The target was VasD, a type VI secretion system protein from Amphritea. The site comprised a proline-rich stretch, leucine-bearing strands and neighbouring loops rich in acidic residues.

Target sequence: MFQGLMERFWRQLFVLLIATSFLSGCSTVSDMLSDDEPPPPPPELIISVIADSGVNQDLDGRPSPTVLRIYQLEDDALFKESDFFALYDADNSLLAGDLLLRDEMVVNPGGSALKKTLLDDDTEFVGVLAAFQNTDNGVMKKVVAVNAEKDQSVQVRLKDNQLTLVLLD

Starting sequence of the 73-residue minibinder: SEQQRQLLKIVKRMVRRAKEDRQQGQVQQGGEKAQLRERRLQYLIENRDKYAKDQPELARLLDRYEAYLQRQQ

The predicted pose of the binder on its target:
């Protein structure tokens, strides 16, 4: 009786070990044939935006919809050096060869927005410009480094005239 | 659509950079970024009916790049 129980337990452990080996083996074989491996799809960028209810106040103190520009950049130096007004008026000429792609999003006070787009193959950075009406002590632009070898996700948070941008994983 | 315009811009850049890499890469084979770009372009070529269904400019771009590759051997 006691020996039969030990034998059944040992067999279950053995089956689990075989199953684990099969899974690992299949994966390893596919990786070893990388020259014949199917080409990977272009990666995606997911942009999540969350706005506080008091975001982007007008002259009367009323919250307003906020326009965001999302930049895919090969280099962040020109974006960092340029002030908000210059970028808002002339981003194409100011960013020049650093600018790979530009997207636009609009978010309402207390709302959220989501955009899926493709990552440019040469994207090294994602920059965000928030068109807040009150620029006094505002944080109107942010940039993060990204990796265009895989899917990337960024989160934008908007509060008053403050923009935050983080890379998710 | 806006999504179609973005894809076309991305692929135009990919093709331009791929040609530059080949002109330089006859000396510098094995660059990881250049190889990844080529694999992604191959994906788009193999799946052109999916990506360029309603986008004839993209279809022509991919066809021209495929013809360019055949001339490179």
């Amino acid at each position: 009786m006691f020996q039969g129980l030990m034998e059944r337990f040992w067999r279950q452990l053995f089956v689990l070990l075989i199953a684990t080996s099969f899974l690992s083996g299949c994966s390893t074989v596919s990786d070893m044939l990388s020259d014949d491996e199917p080409p990977p799809p272009p990666p995606e960028l997911i942009i999540s935006v969350i706005a506080d209810s008091g975001v982007n106040q007008d002259l009367d103190g009323r919250p307003s919809p906020t326009v965001l520009r999302i930049y895919q950049l090969e280099d962040d130096a020109l974006f960092k050096e340029s002030d908000f007004f210059a970028l808002y008026d002339a981003d194409n000429s100011l960013l020049a060869g650093d600018l790979l792609l530009r997207d636009e999003m609009v978010v309402n006070p207390g709302g959220s927005a989501l955009k899926k787009t493709l990552l440019d193959d040469d994207t090294e950075f994602v920059g965000v410009l928030a068109a807040f009406q009150n620029t006094d002590n505002g944080v109107m632009k942010k940039v993060v480094a990204v990796n265009a070898e895989k899917d990337q996700s960024v989160q934008v948070r908007l509060k008053d005239n403050q923009l935050t941008l983080v890379l998710l994983d | 659509s806006e999504q179609q315009r973005q894809l076309l811009k991305i692929v135009k850049r990919m093709v331009r950079r791929a040609k530059e890499d080949r002109q330089q890469g006859q000396v510098q084979q094995g660059g990881e970024k250049a190889q990844l770009r080529e694999r992604r372009l191959q994906y788009l070529i193999e799946n052109r009916d999916k990506y360029a269904k309603d986008q004839p400019e993209l279809a022509r771009l991919l066809d021209r790049y495929e013809a360019y590759l055949q001339r490179q051997q």

Binder helix 1 lay against the target's leucines and adjoining acidic residues, while helix 2 extended from those acidic residues to the prolines. Each mutant was built on, and compared with, the best design so far, termed the incumbent. All structures and binding outcomes described here were computed, and none was measured.

## R17H

Binder R17, in helix 1, formed salt bridges with target E74 and D122. The binder with R17H was predicted to underperform the incumbent by a wide margin and was discarded. It could not be placed reliably on the target. Histidine, shorter and mostly uncharged, probably could not span these carboxylates.

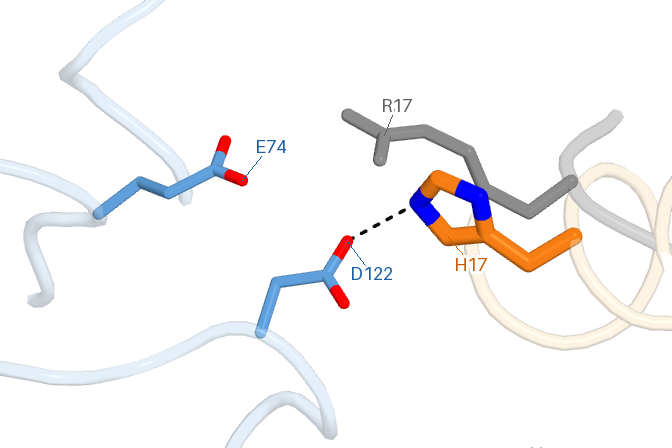
R17H beside target E74 and D122, with the old side chain gray, the new one orange and target residues blue. Only one of the repeated predictions is pictured each time, with dashes for its possible hydrogen bonds; the discussion ignores those that don't recur across predictions.

## M14L

Binder M14, in helix 1, rested against target D121. Following M14L, predicted binding was reduced, and methionine was retained. No dependable pose emerged, but branched leucine may have fitted beside the aspartate less well than slender, flexible methionine.

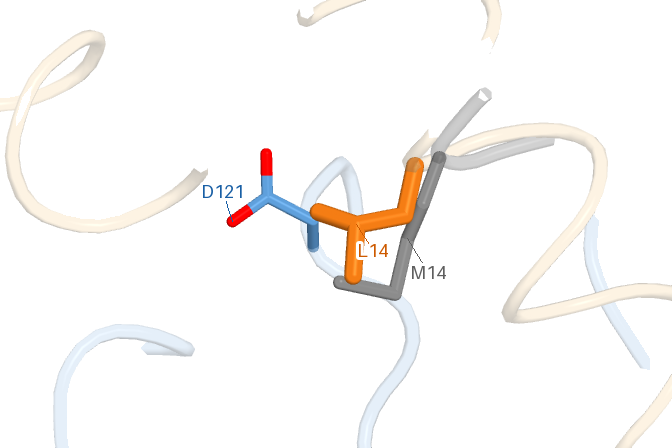
M14L beside target D121.

## Y43H

In helix 2, binder Y43 lay along target prolines P39 to P42. With Y43H, binding was expected to stay level with the incumbent, which was kept. Histidine touched only P40, and neighbouring binder residues lost proline contacts, although binder L7 gained one with target P42. Broad coverage by this ring thus appeared dispensable.

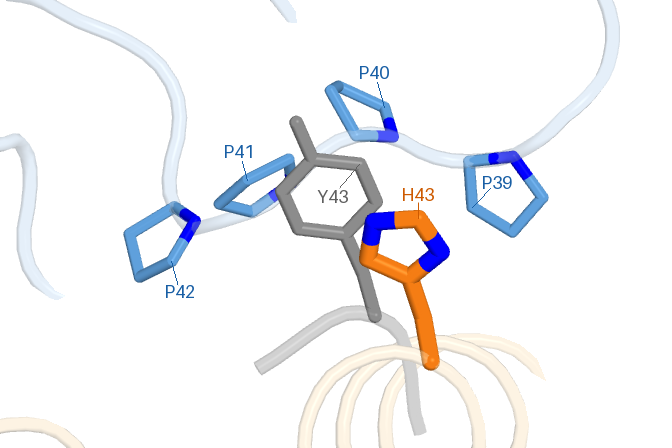
Y43H alongside target P39 to P42.

## R40I

Binder R40, in helix 2, contacted target P42, P43 and E149, paired with D121, and hydrogen-bonded to the backbone of A148 and E149. For R40I, predicted binding was far lower, and the mutation was rejected. No credible pose was obtained, plausibly because isoleucine offered neither positive charge nor side-chain hydrogen bonds.

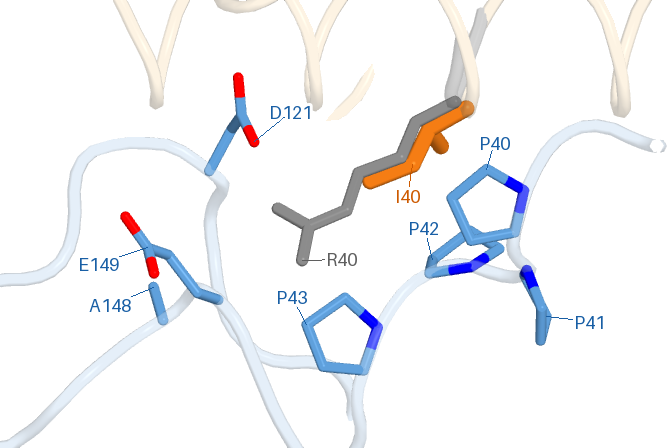
R40I laid onto the earlier pose, near target P40 to P43, D121, A148 and E149.

## L44F

Binder L44, in helix 2, touched target P42. The L44F mutant was predicted to outbind the incumbent and replaced it. Phenylalanine met target P41 and the pose shifted, bringing binder Q3, L7 and R40 against target L118, P42 and P41, respectively. Some packing with target L101, P39 and P40 was lost. Aromatic rings associate favourably with proline, which may have helped reseat the binder.

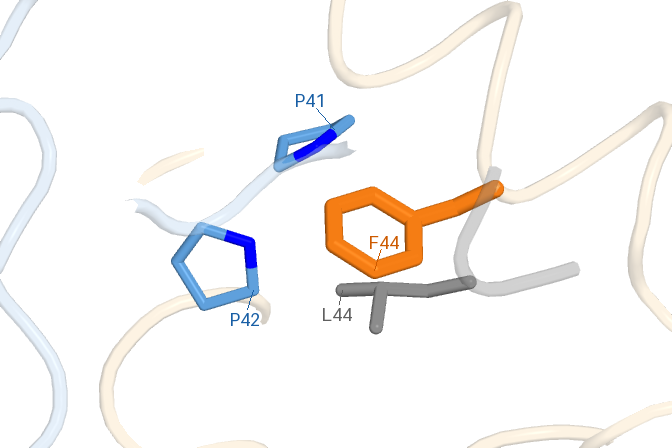
L44F beside target P41 and P42.

## Q3R and V27P

Binder Q3, in helix 1, now leaned on target L118, whereas loop residue V27 made no persistent target contact. Following Q3R and V27P, modelled binding was enhanced, and both were carried forward. R3 kept the L118 contact and added a salt bridge to target E44, while P27 stayed off the interface. Binder E32 also came close to the like-charged target E149. The new ion pair or a stiffer loop could explain the gain, but neither mutation was tested alone.

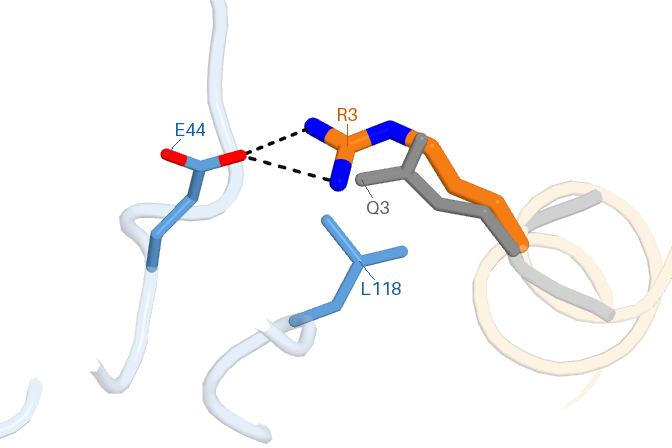
Q3R beside target E44 and L118.

## R40L

Binder R40 now lay against target P41 and P43, still bonded to D121 and the backbone of A148 and E149. With R40L, binding was expected to decrease sharply, so arginine remained. Like the isoleucine mutant, this one lacked a reliable pose, suggesting that hydrophobic bulk of either shape could not replace a long, cationic side chain.

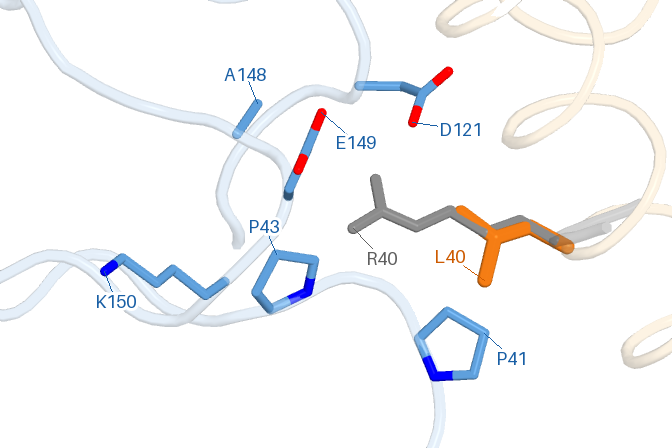
R40L laid onto the earlier pose, near target P41, P43, D121 and A148 to K150.

## L36R

Binder L36, in helix 2, sat against target E149. For L36R, computed binding was higher, and this mutant became the incumbent. Arginine formed salt bridges with target D121 and E149, hydrogen-bonded to the D121 backbone, and lay against A148 and E149. It apparently preserved leucine's packing role while complementing the surrounding negative charge.

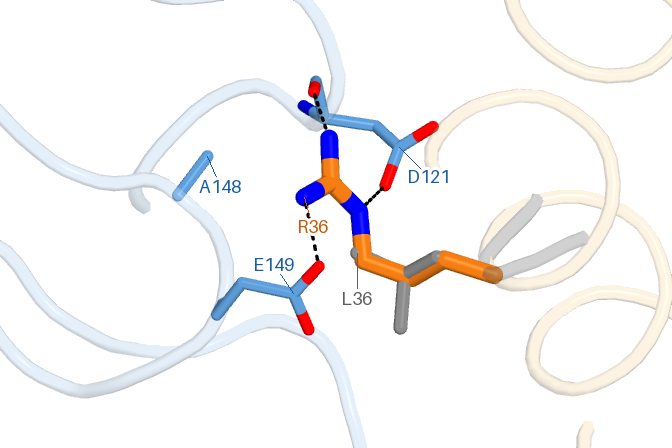
L36R among target D121, A148 and E149.

## K9L and R40K

Binder K9, in helix 1, touched target L101, and binder R40 linked the target's prolines with D121, A148 and E149. The binder with K9L and R40K was predicted to match the incumbent, and neither mutation was adopted. L9 only grazed L101. K40 touched P41 and paired with D121 and E149, but lacked arginine's backbone hydrogen bonds. Binder R36 lost its bonds to D121, while binder Y51 gained a hydrogen bond to the P41 backbone. Positive charge therefore seemed the main requirement at position 40, although the paired mutations could have offset each other.

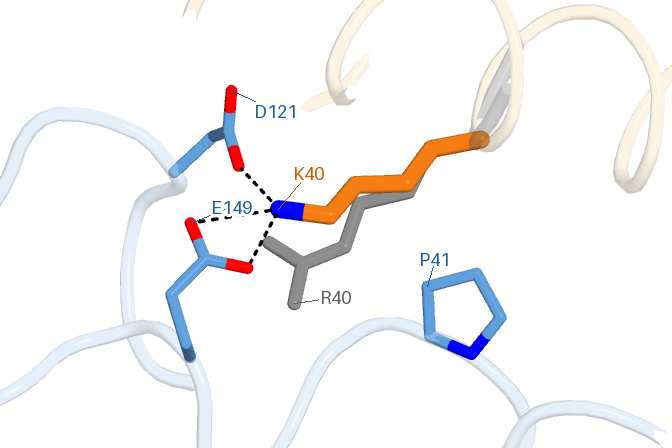
R40K near target P41, D121 and E149, with the old binder laid onto the new pose.

## I10N

Binder I10, in helix 1, nestled among target P42, L101, L118 and D120. Following I10N, predicted binding was greatly reduced, and isoleucine was kept. Asparagine touched only D120, and binder R3, L7 and R13 each lost packing, despite new contacts elsewhere with target L101 and P39. A small polar amide probably left this largely nonpolar patch poorly filled.

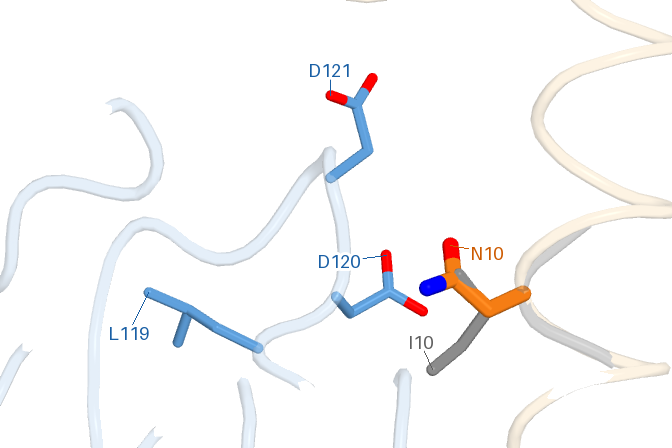
I10N near target L119, D120 and D121, with the old binder laid onto the new pose.

## K50Q

Binder K50, in helix 2, had no lasting contact with the target. With K50Q, binding was expected to stay level, and the incumbent stood. Glutamine was equally uninvolved, although neighbouring Y51 gained packing and a backbone hydrogen bond with target P41. Position 50 was presumably too remote for its charge to matter.

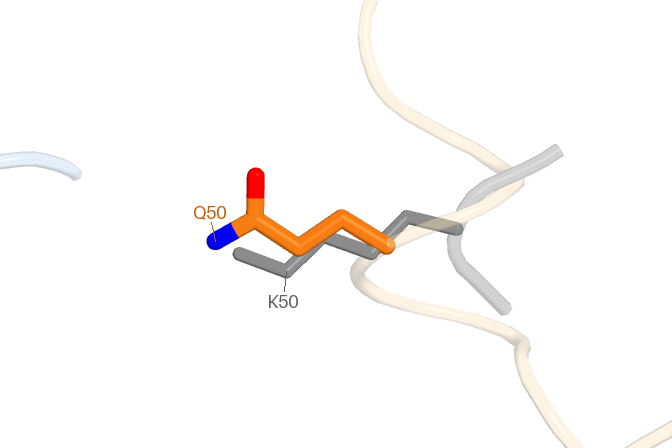
K50Q, with no target residue near enough to be drawn.

## Q6L

Binder Q6, in helix 1, hydrogen-bonded to target D103 and T117. For Q6L, modelled binding was steady, and the mutation was not retained. Leucine merely brushed target L101, T117 and L118, and binder E2 no longer lay near the like-charged D103. Either the hydrogen bonds contributed little, or reduced repulsion may have compensated for their loss.

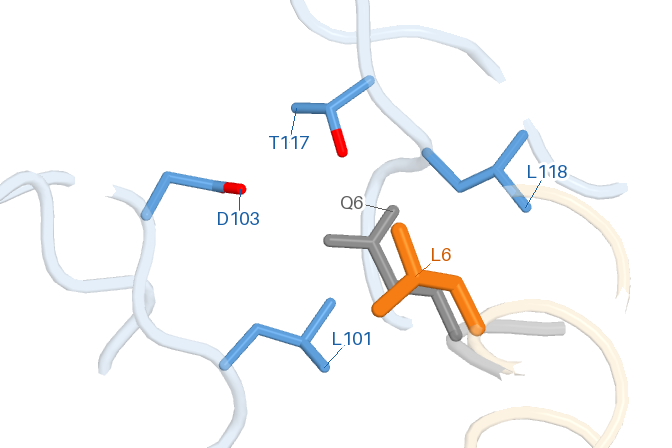
Q6L near target L101, D103, T117 and L118.

## M14R

Binder M14 still abutted target D121. The M14R mutant was predicted to underperform the incumbent severely and was set aside. R14 formed a salt bridge with D121, but binder R36 and R37 both lost theirs to that aspartate. The added arginine seemingly competed for an occupied partner. Together with M14L, this suggested a preference for a neutral, unbranched side chain.

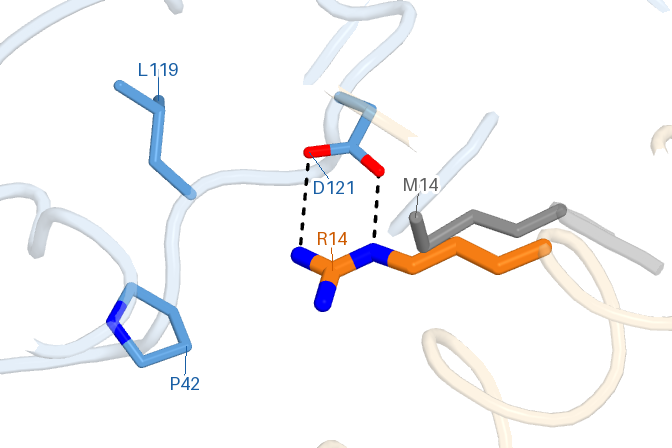
M14R near target P42, L119 and D121.

## K33R

Binder K33, in helix 2, formed a salt bridge with target E124. Following K33R, predicted binding was essentially unaltered, and lysine stayed. Arginine kept that pairing, rested against E124 and also bridged to target E74. The contacts did not explain why these additions brought no benefit.

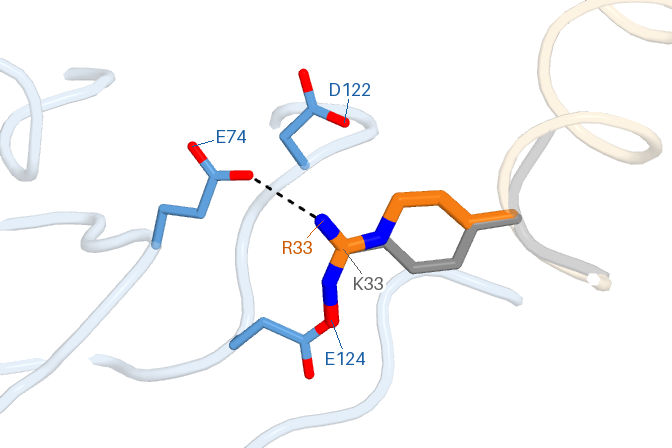
K33R near target E74, D122 and E124, with the old binder laid onto the new pose.

## R13Y

Binder R13, in helix 1, lay against target L100 and D120, hydrogen-bonding to the backbone of the former and forming a salt bridge with the latter. For R13Y, computed binding was much lower, and the mutation was rejected. The mutant had no trustworthy pose. A rigid, neutral ring was probably unable to reproduce arginine's combination of reach, charge and hydrogen bonding.

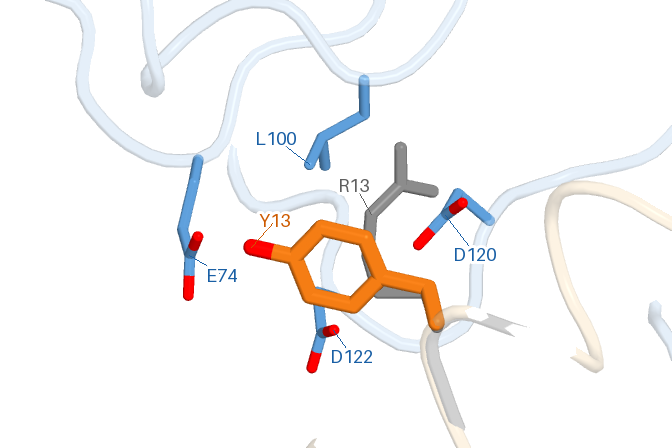
R13Y laid onto the earlier pose, near target E74, L100, D120 and D122.

## Requirements of the site

The best design carried Q3R, V27P, L36R and L44F. It was predicted to bind far better than the starting design, and its interface was modelled with confidence.

Final sequence: SERQRQLLKIVKRMVRRAKEDRQQGQPQQGGEKAQRRERRLQYFIENRDKYAKDQPELARLLDRYEAYLQRQQ

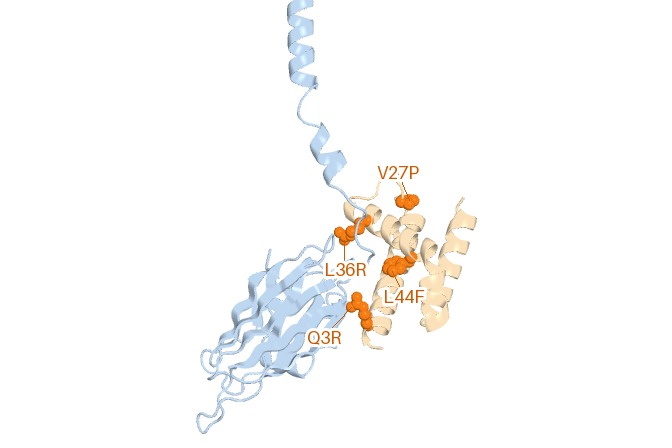
The final complex, with the target pale blue, the binder pale orange and side chains differing from the start as orange spheres.

The predictions favoured a binder that met the target's acidic loops with long, positively charged side chains. Binder R13, R17 and R40 appeared central, and arginine improved on leucine at position 36. Lysine was tolerated at position 40 alongside K9L, and either basic residue served at position 33. R3, reaching target E44, was favoured in combination with P27.

Nonpolar contacts were best supplied by isoleucine at binder position 10, against the target's leucines, phenylalanine at 44, against its prolines, and methionine at 14. Binder positions 6, 43 and 50 were largely indifferent to the replacements tried.

The predictions argued against removing the charge at binder positions 13, 17 or 40, placing a small polar residue at 10, or substituting leucine or arginine at 14. Added positive charge was not favoured everywhere, and fared poorly where it displaced existing salt bridges to target D121.